# Editing an antibody Fv against an alpha fucosidase A-like domain

The target is an alpha fucosidase A-like C-terminal domain-containing protein from Actinomycetes.

Target sequence: MLLQSHLGTIDVLPALPGAWEDGSVDGLKARGAFTVGATWRAGDPTEIRLTSAKGGKAVLRHEAFRGEVRVYRDNGRPAGFSTDGDALRLPTRAGVTYRIVPQG

Starting Fv, numbered sequentially along each chain: VH: QVQLQQSGPRLVRPSQTLSLTCAISGDSISSANVTWSWIRQSPSRGLEWLGNTSLYYPWKDDYAVSVKSRITVNPDTSRNQFTLQLNSVTPEDTALYYCARVAAGKKRDDAVFDYWGQGTLVTVSS VL: QSALTQPASVSGSPGQSITISCTGTSSDVGNLNGLSWYQQHPDKAPKVLLYEVSKRLSGVSSRFSGSKSGNTASLTISGLQAEDQADYHCSSDAKSNSEVFGGGTKLTVL

Co-folded model of the target and the binder:
């Protein structure tokens, strides 16, 4: 399972198969009209991409969000966010793609 | 706290390269969720954003369309500074040049220019 | 021509309220939800007043307020004071450029 979306939360890479240590995926639909992609190395996400069709607040979960994270829009501008444990909360503007970069 | 100190020549001849430096104190060029910008101001054009640099988006050179073919903005982590190079200048490039930090807050989508350098008036003239 | 249009000048007397407009003139700037306002006194760098249309930066007087209707954002200064005499710039991201500034408005306090 590469993406799960339920009541207000987007679980990123919740069940990554052991044989898929490196990889990427795009075009995964989530509730709230979000489209999600991810790139991972050695089982850890190196970049998560989120496109917001309608705007609104996105909440994403992964253990990597307990560490340092950087978030940018696809045009390079910094984007605001907050973390709470493994949850990352991202206010979004409609039509904008965000790049979420765990720092390892 | 955060201070941006500009340096560079104030007179540049047409066709040469304009080079300016912005030294950062009270913050790091490597700080998370910021980018570093150059803006210029002239009576005819007002404030004009020129470009950004970010150490963590190396796939993105982010420059204004009007200068994209002539501009480079480079970070220098060892000196905690960043530079502007604008090639092939003309008198139309005469302006007051600012460096600035672009930062988003934790609860906002958009970034603002929250700290600015002191400005450098650059004249392009024979 | 800028994708954000501001009046060249406005004026008001001390104690009055004035409003400065900033209008998006093309789809390049979108709905202006991320619009910011900057104040610039003579010979000084601009200083951010508002972001996201109406949110005030820490230390900015509550006399400064912002609003938006359609593709026009407004900065309102109430209780006008002599030190409010300055240039005011709006700014937004755009599709073509990461940042676009309006042409600026010179406020004269009479």

All structures and outcomes here are computed predictions that no measurement has verified.

## Across the heavy-chain loops

Problem: The starting design is the first parent. What does heavy Gly105Ile, in CDR-H3, do to it?

Solution: Predicted affinity rises sharply, and this candidate becomes the parent. The glycine grazes target Gly80 and Phe81, and the isoleucine grazes only Gly80, so direct packing explains little. Nearby, however, heavy Lys107 gains a backbone hydrogen bond with target Phe81 and rests against Ser82, while heavy Asp109 gains a backbone hydrogen bond to target Arg93. Heavy Asp110 loses its salt bridge to target Arg73. Replacing a flexible glycine probably steadies a useful loop shape.

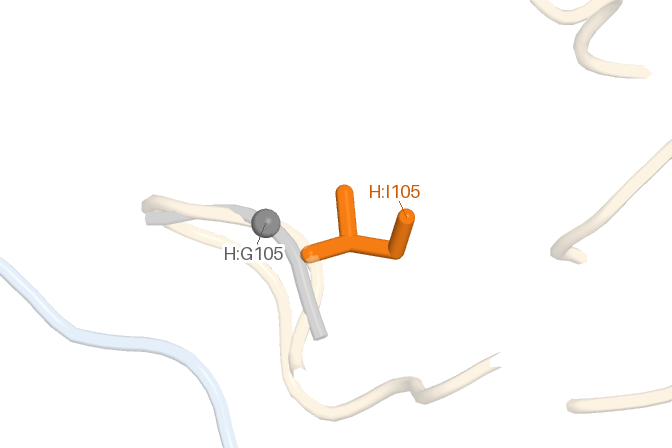
Heavy Gly105Ile is shown with the old side chain gray and the new one orange; target residues, blue in close-ups, are too distant to appear here. In every panel, a dashed line is a polar contact in that particular model; the description keeps to bonds found in a majority of the models.

Problem: How does a candidate fare with heavy Val34Leu and Thr35Pro in CDR-H1, plus light Asn33Ser in CDR-L1?

Solution: It comes out far behind in the prediction, with no reliable placement on the target. In the parent, heavy Val34 makes a backbone hydrogen bond to target Tyr72, heavy Thr35 lies against target Pro78, and light Asn33 just reaches target Arg93. Proline restricts the backbone and lacks an amide hydrogen, making it a plausible but unproven cause.

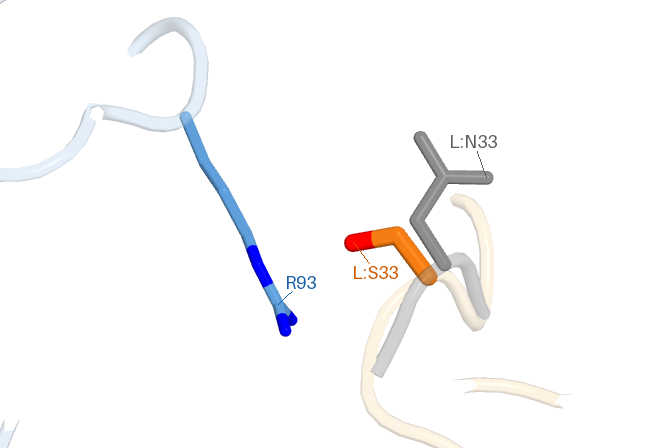
Light Asn33Ser is overlaid on the parent's pose beside target Arg93.

Problem: What follows from heavy Tyr56Arg in CDR-H2?

Solution: The edit is predicted to be tolerated, with no real change, so the parent stays. Both side chains lie against target Arg70 and Tyr72. Arginine's long stem and flat tip may substitute for the ring, although it brings a positive charge close to target Arg70.

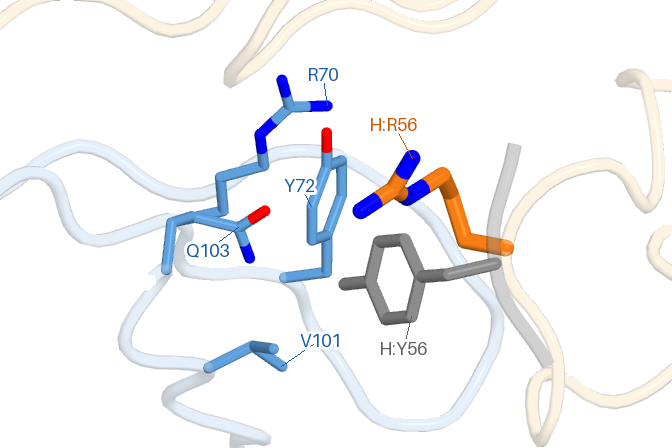
Heavy Tyr56Arg appears with target Arg70, Tyr72, Val101 and Gln103.

Problem: What happens when heavy Ser31Asp, Tyr56Leu and Val102Ile alter all three heavy-chain CDRs?

Solution: Computed binding goes down steeply, and the edits are dropped. Heavy residue 31 trades a backbone hydrogen bond to target Arg70 for a glancing contact, with no salt bridge despite its new charge. Heavy Leu56 still meets target Arg70 and Tyr72, and heavy Ile102 still meets target Pro78, but heavy Asn33 loses its packing against target Phe81. CDR-H1 may sit less well, though no single edit can be blamed.

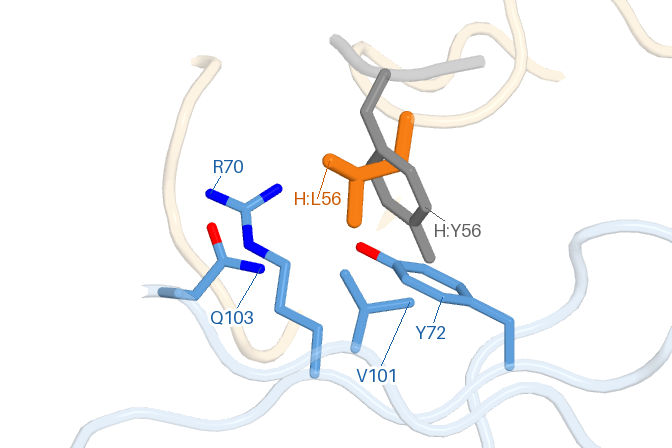
Heavy Tyr56Leu appears with target Arg70, Tyr72, Val101 and Gln103.

## CDR-H3 and the target's arginine patch

Problem: Consider heavy Asp110Ser and Ala111Arg in CDR-H3, with light Asn97His in CDR-L3. How does this candidate compare?

Solution: The combination is predicted to be severely damaging and yields no trustworthy complex. In the parent, target Arg77 takes a salt bridge from heavy Asp110 and a backbone hydrogen bond from heavy Ala111, while light Asn97 only brushes target Asn75. Removing an acid and adding a base beside that arginine likely turns attraction into repulsion.

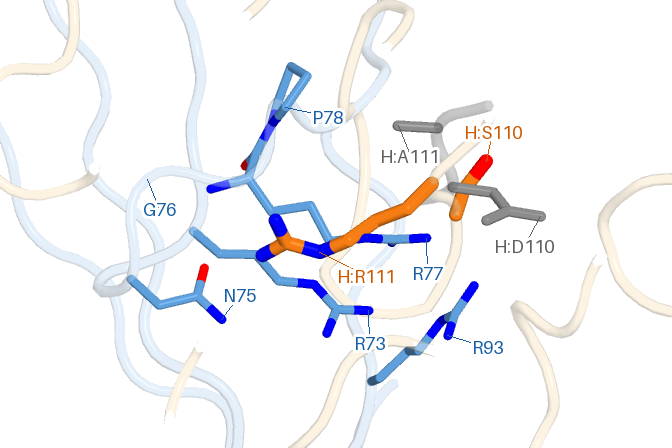
Heavy Asp110Ser and Ala111Arg are overlaid on the parent's pose near target Arg73, Arg77, Pro78 and Arg93.

Problem: Earlier in CDR-H3, what is the effect of heavy Lys107Val?

Solution: Predicted affinity falls, so lysine stays. The lysine pairs its backbone with target Phe81 and leans on Ser82, whereas valine merely skims target Pro91. The backbone bond passes to heavy Lys106. Valine branches close to the backbone, which may shift how the loop lines up with the target.

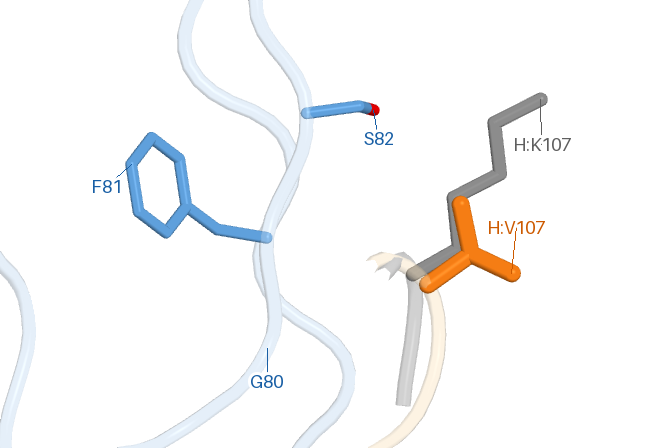
Heavy Lys107Val is drawn with target Gly80, Phe81 and Ser82.

Problem: What results from heavy Arg108Tyr and Asp109Met, together with light Ser98Glu in CDR-L3?

Solution: This candidate trails the parent by a wide margin in the prediction, and its binding position is uncertain. The parent's heavy Asp109 forms salt bridges with target Arg73 and Arg93 and hydrogen-bonds to Tyr98. Heavy Arg108 and light Ser98 bond to the backbones of target Gly80 and Asn75, respectively. Methionine cannot supply the acid's charge, a likely cost, but the other edits may also contribute.

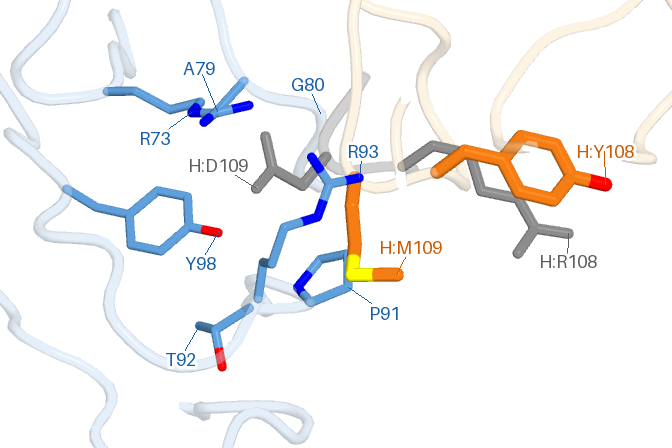
Heavy Asp109Met and Arg108Tyr are shown near target Arg73, Gly80, Arg93 and Tyr98.

Problem: How does heavy Ala111Met perform alone?

Solution: Computed binding drops heavily, and no dependable docking emerges. The parent's alanine sits against target Pro78 while making its backbone bond to Arg77. Such a close approach probably leaves no room for a long side chain, even an uncharged one.

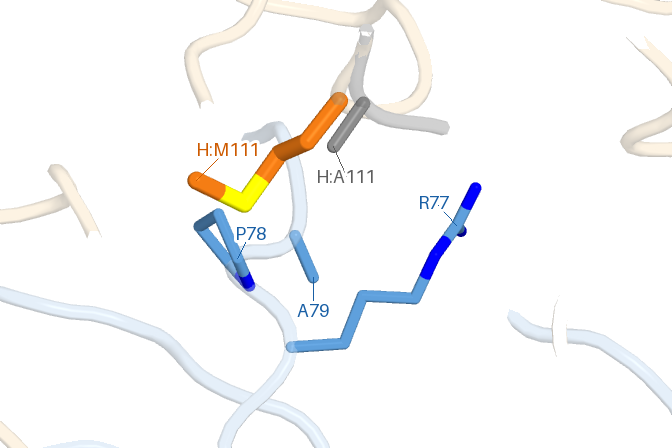
Heavy Ala111Met is overlaid on the parent's pose with target Arg77, Pro78 and Ala79.

Problem: Where does a candidate with heavy Thr35Val, Asp109Ser and Asp110Ala rank?

Solution: Far behind in the prediction, without a credible bound arrangement. Valine is about the size of the threonine that touches target Pro78. The other edits remove the acids that pair with target Arg73, Arg77 and Arg93 in the parent. Lost charge pairing is the likelier explanation, though this candidate cannot separate the effects.

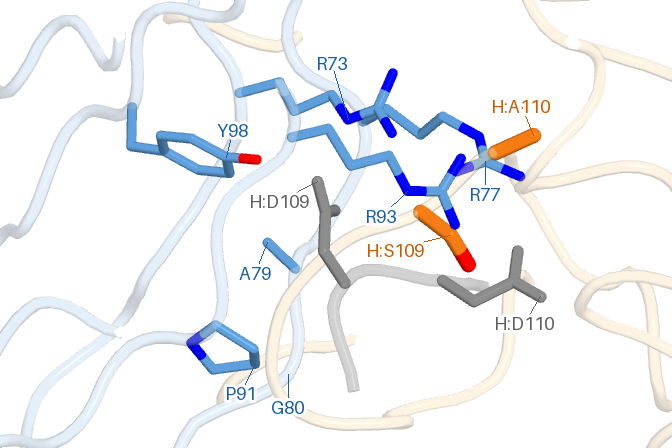
Heavy Asp109Ser and Asp110Ala are overlaid on the parent's pose near target Arg73, Arg77, Arg93 and Tyr98.

Problem: What does heavy Arg108Trp do by itself?

Solution: It is predicted to be highly damaging, and the parent is kept. The arginine's contact is a backbone pairing with target Gly80, which tryptophan could in principle preserve, yet the candidate finds no convincing placement. The contacts do not explain this. A bulky ring may disturb the loop, which would also fit the candidate carrying tyrosine here.

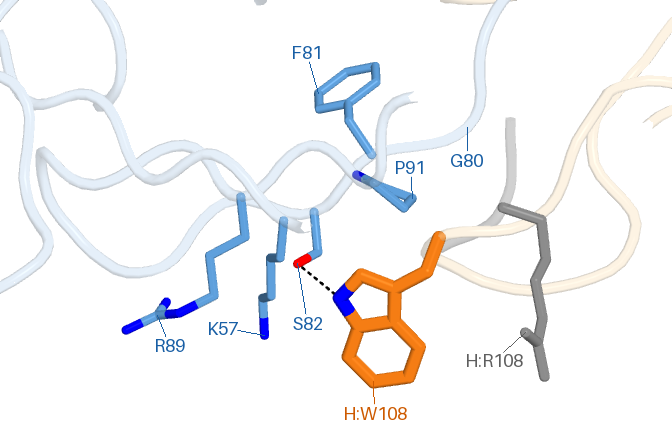
Heavy Arg108Trp is drawn near target Gly80, Phe81, Ser82 and Pro91.

## Around target Pro78 and Ser82

Problem: What comes of combining heavy Val34Thr and Thr35Val in CDR-H1 with heavy Lys107Asp in CDR-H3?

Solution: The set is predicted to be advantageous, and all three edits enter the new parent. Heavy residue 34 loses its backbone bond to target Tyr72, but heavy Val35 now packs against Tyr72 as well as Pro78. Heavy Asp107 hydrogen-bonds to target Ser82, where lysine simply rested. A nonpolar valine plausibly suits the two rings, although no edit is isolated here. Its presence also points toward the lost acids as the trouble in the earlier Thr35Val candidate.

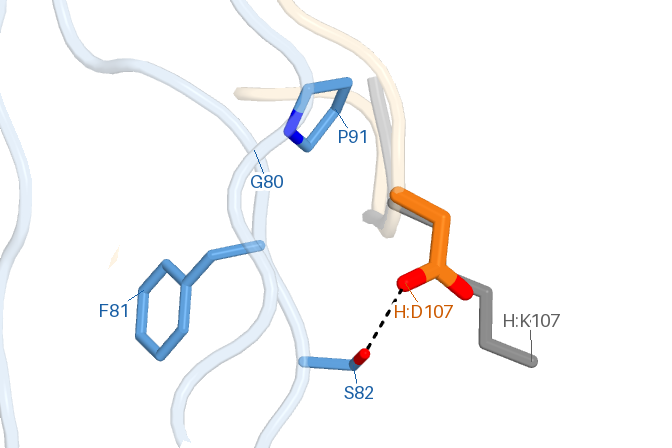
Heavy Lys107Asp appears with target Gly80, Phe81, Ser82 and Pro91.

Problem: How does heavy Val102Leu, near the base of CDR-H3, affect this parent?

Solution: Computed binding goes up, and the edit is carried forward. Both residues contact target Pro78, and heavy Asp109 loses its salt bridge to target Arg93, so the contacts alone do not account for the gain. Leucine reaches farther and branches later than valine, perhaps fitting the proline ring more snugly. Isoleucine was tried only alongside other edits, so it offers no clean comparison.

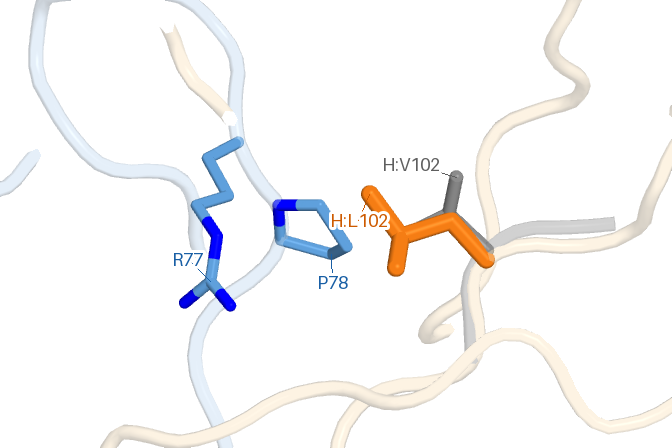
Heavy Val102Leu is shown beside target Arg77 and Pro78.

## The charged positions of CDR-L3 and CDR-H3

Problem: What is the outcome of heavy Ala111Leu with light Asp93Arg and Ser98Arg?

Solution: Predicted affinity falls drastically, leaving no well-defined complex, and the parent stands. Its light Asp93 forms salt bridges with target Arg73 and Arg93, while light Ser98 and heavy Ala111 make backbone hydrogen bonds to target Arg77. The new arginines probably repel this positive patch, and leucine may add crowding.

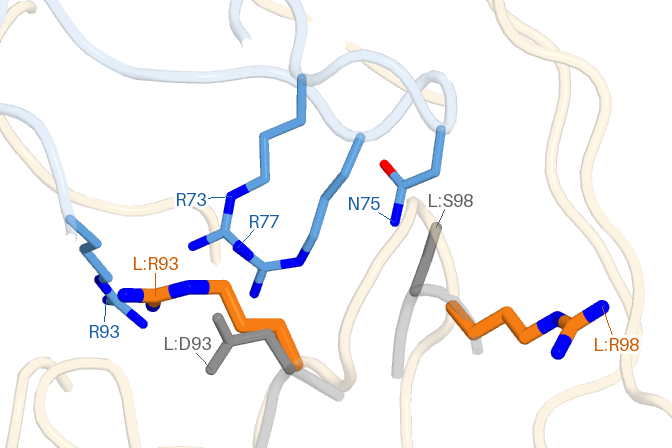
Light Asp93Arg and Ser98Arg are overlaid on the parent's pose with target Arg73, Asn75, Arg77 and Arg93.

Problem: Heavy Asp109Asn exchanges an acid for its amide. What is the result?

Solution: The candidate comes out behind in the prediction, so aspartate remains. Asparagine keeps the hydrogen bonds to target Arg93 and Tyr98 but loses the salt bridge to Arg73. Heavy Asp107 also loses its backbone bond with target Phe81. New packing, by heavy Asn109 on target Thr92 and heavy Ala111 on target Pro78, does not compensate. Since the shape hardly changes, the charge itself appears to matter.

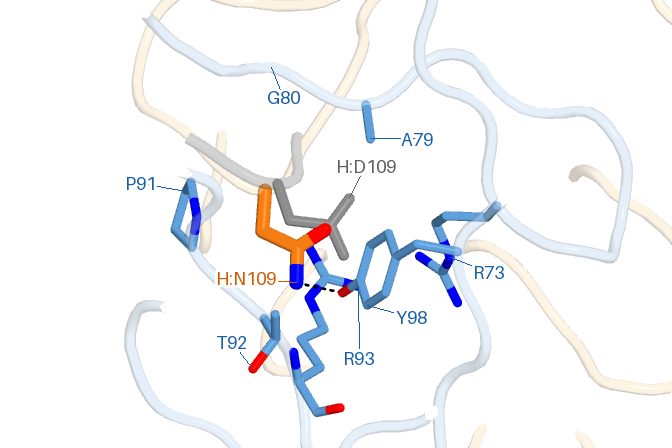
Heavy Asp109Asn is drawn near target Arg73, Thr92, Arg93 and Tyr98.

Problem: What happens when heavy Asp107Lys puts lysine back?

Solution: Computed binding is essentially unchanged, and the parent keeps aspartate. The backbone bond with target Phe81 persists, while packing replaces the hydrogen bond to Ser82. Charge seems unimportant here, which suggests that the earlier three-edit gain came from heavy Val34Thr, Thr35Val or both.

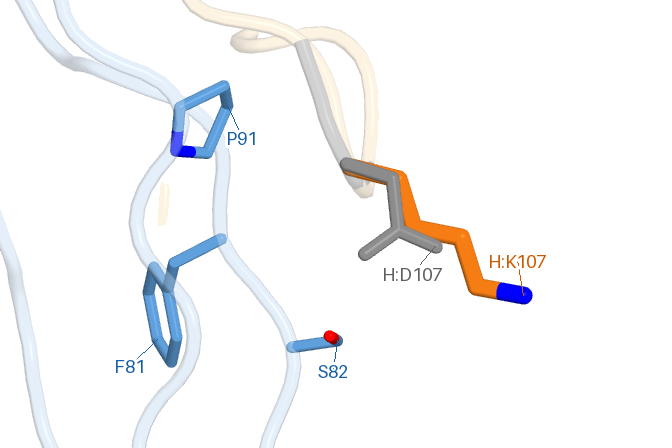
Heavy Asp107Lys appears with target Phe81, Ser82 and Pro91.

## The whole interface

The best design carries heavy Val34Thr, Thr35Val, Val102Leu, Gly105Ile and Lys107Asp. It comes out far ahead of the start in the prediction, with a confidently modelled interface.

Final sequence: VH: QVQLQQSGPRLVRPSQTLSLTCAISGDSISSANTVWSWIRQSPSRGLEWLGNTSLYYPWKDDYAVSVKSRITVNPDTSRNQFTLQLNSVTPEDTALYYCARLAAIKDRDDAVFDYWGQGTLVTVSS VL: QSALTQPASVSGSPGQSITISCTGTSSDVGNLNGLSWYQQHPDKAPKVLLYEVSKRLSGVSSRFSGSKSGNTASLTISGLQAEDQADYHCSSDAKSNSEVFGGGTKLTVL

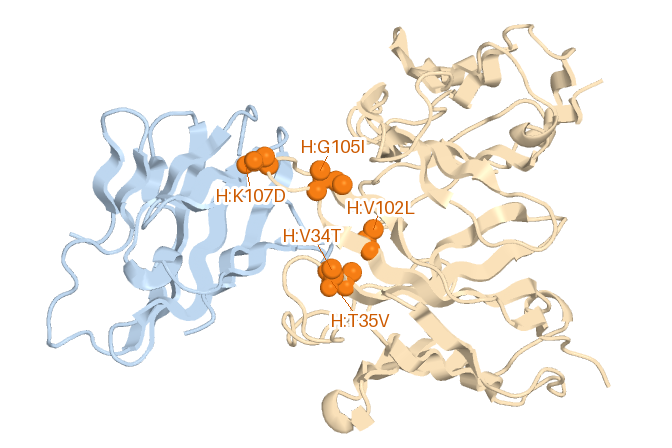
The final complex shows the target in pale blue and the binder in pale orange, with side chains that differ from the start as orange spheres.

The predictions favor acids facing target Arg73, Arg77 and Arg93, supplied by heavy Asp109 and Asp110 and light Asp93 and Glu99, though only heavy Asp109 is tested alone. Around target Pro78, they favor nonpolar side chains: leucine at heavy 102, probably valine at heavy 35, and a small alanine at heavy 111.

They also favor a CDR-H3 that pairs its backbone with target Gly80 and Phe81, with isoleucine at heavy 105 and arginine at heavy 108. Heavy 107 accepts lysine or aspartate, and heavy 56 accepts tyrosine or arginine against target Arg70 and Tyr72.

The predictions disfavor removing acids or adding bases near the arginine patch, enlarging heavy 111, and placing bulky rings at heavy 108 or valine at heavy 107. With less certainty, they also argue against proline at heavy 35.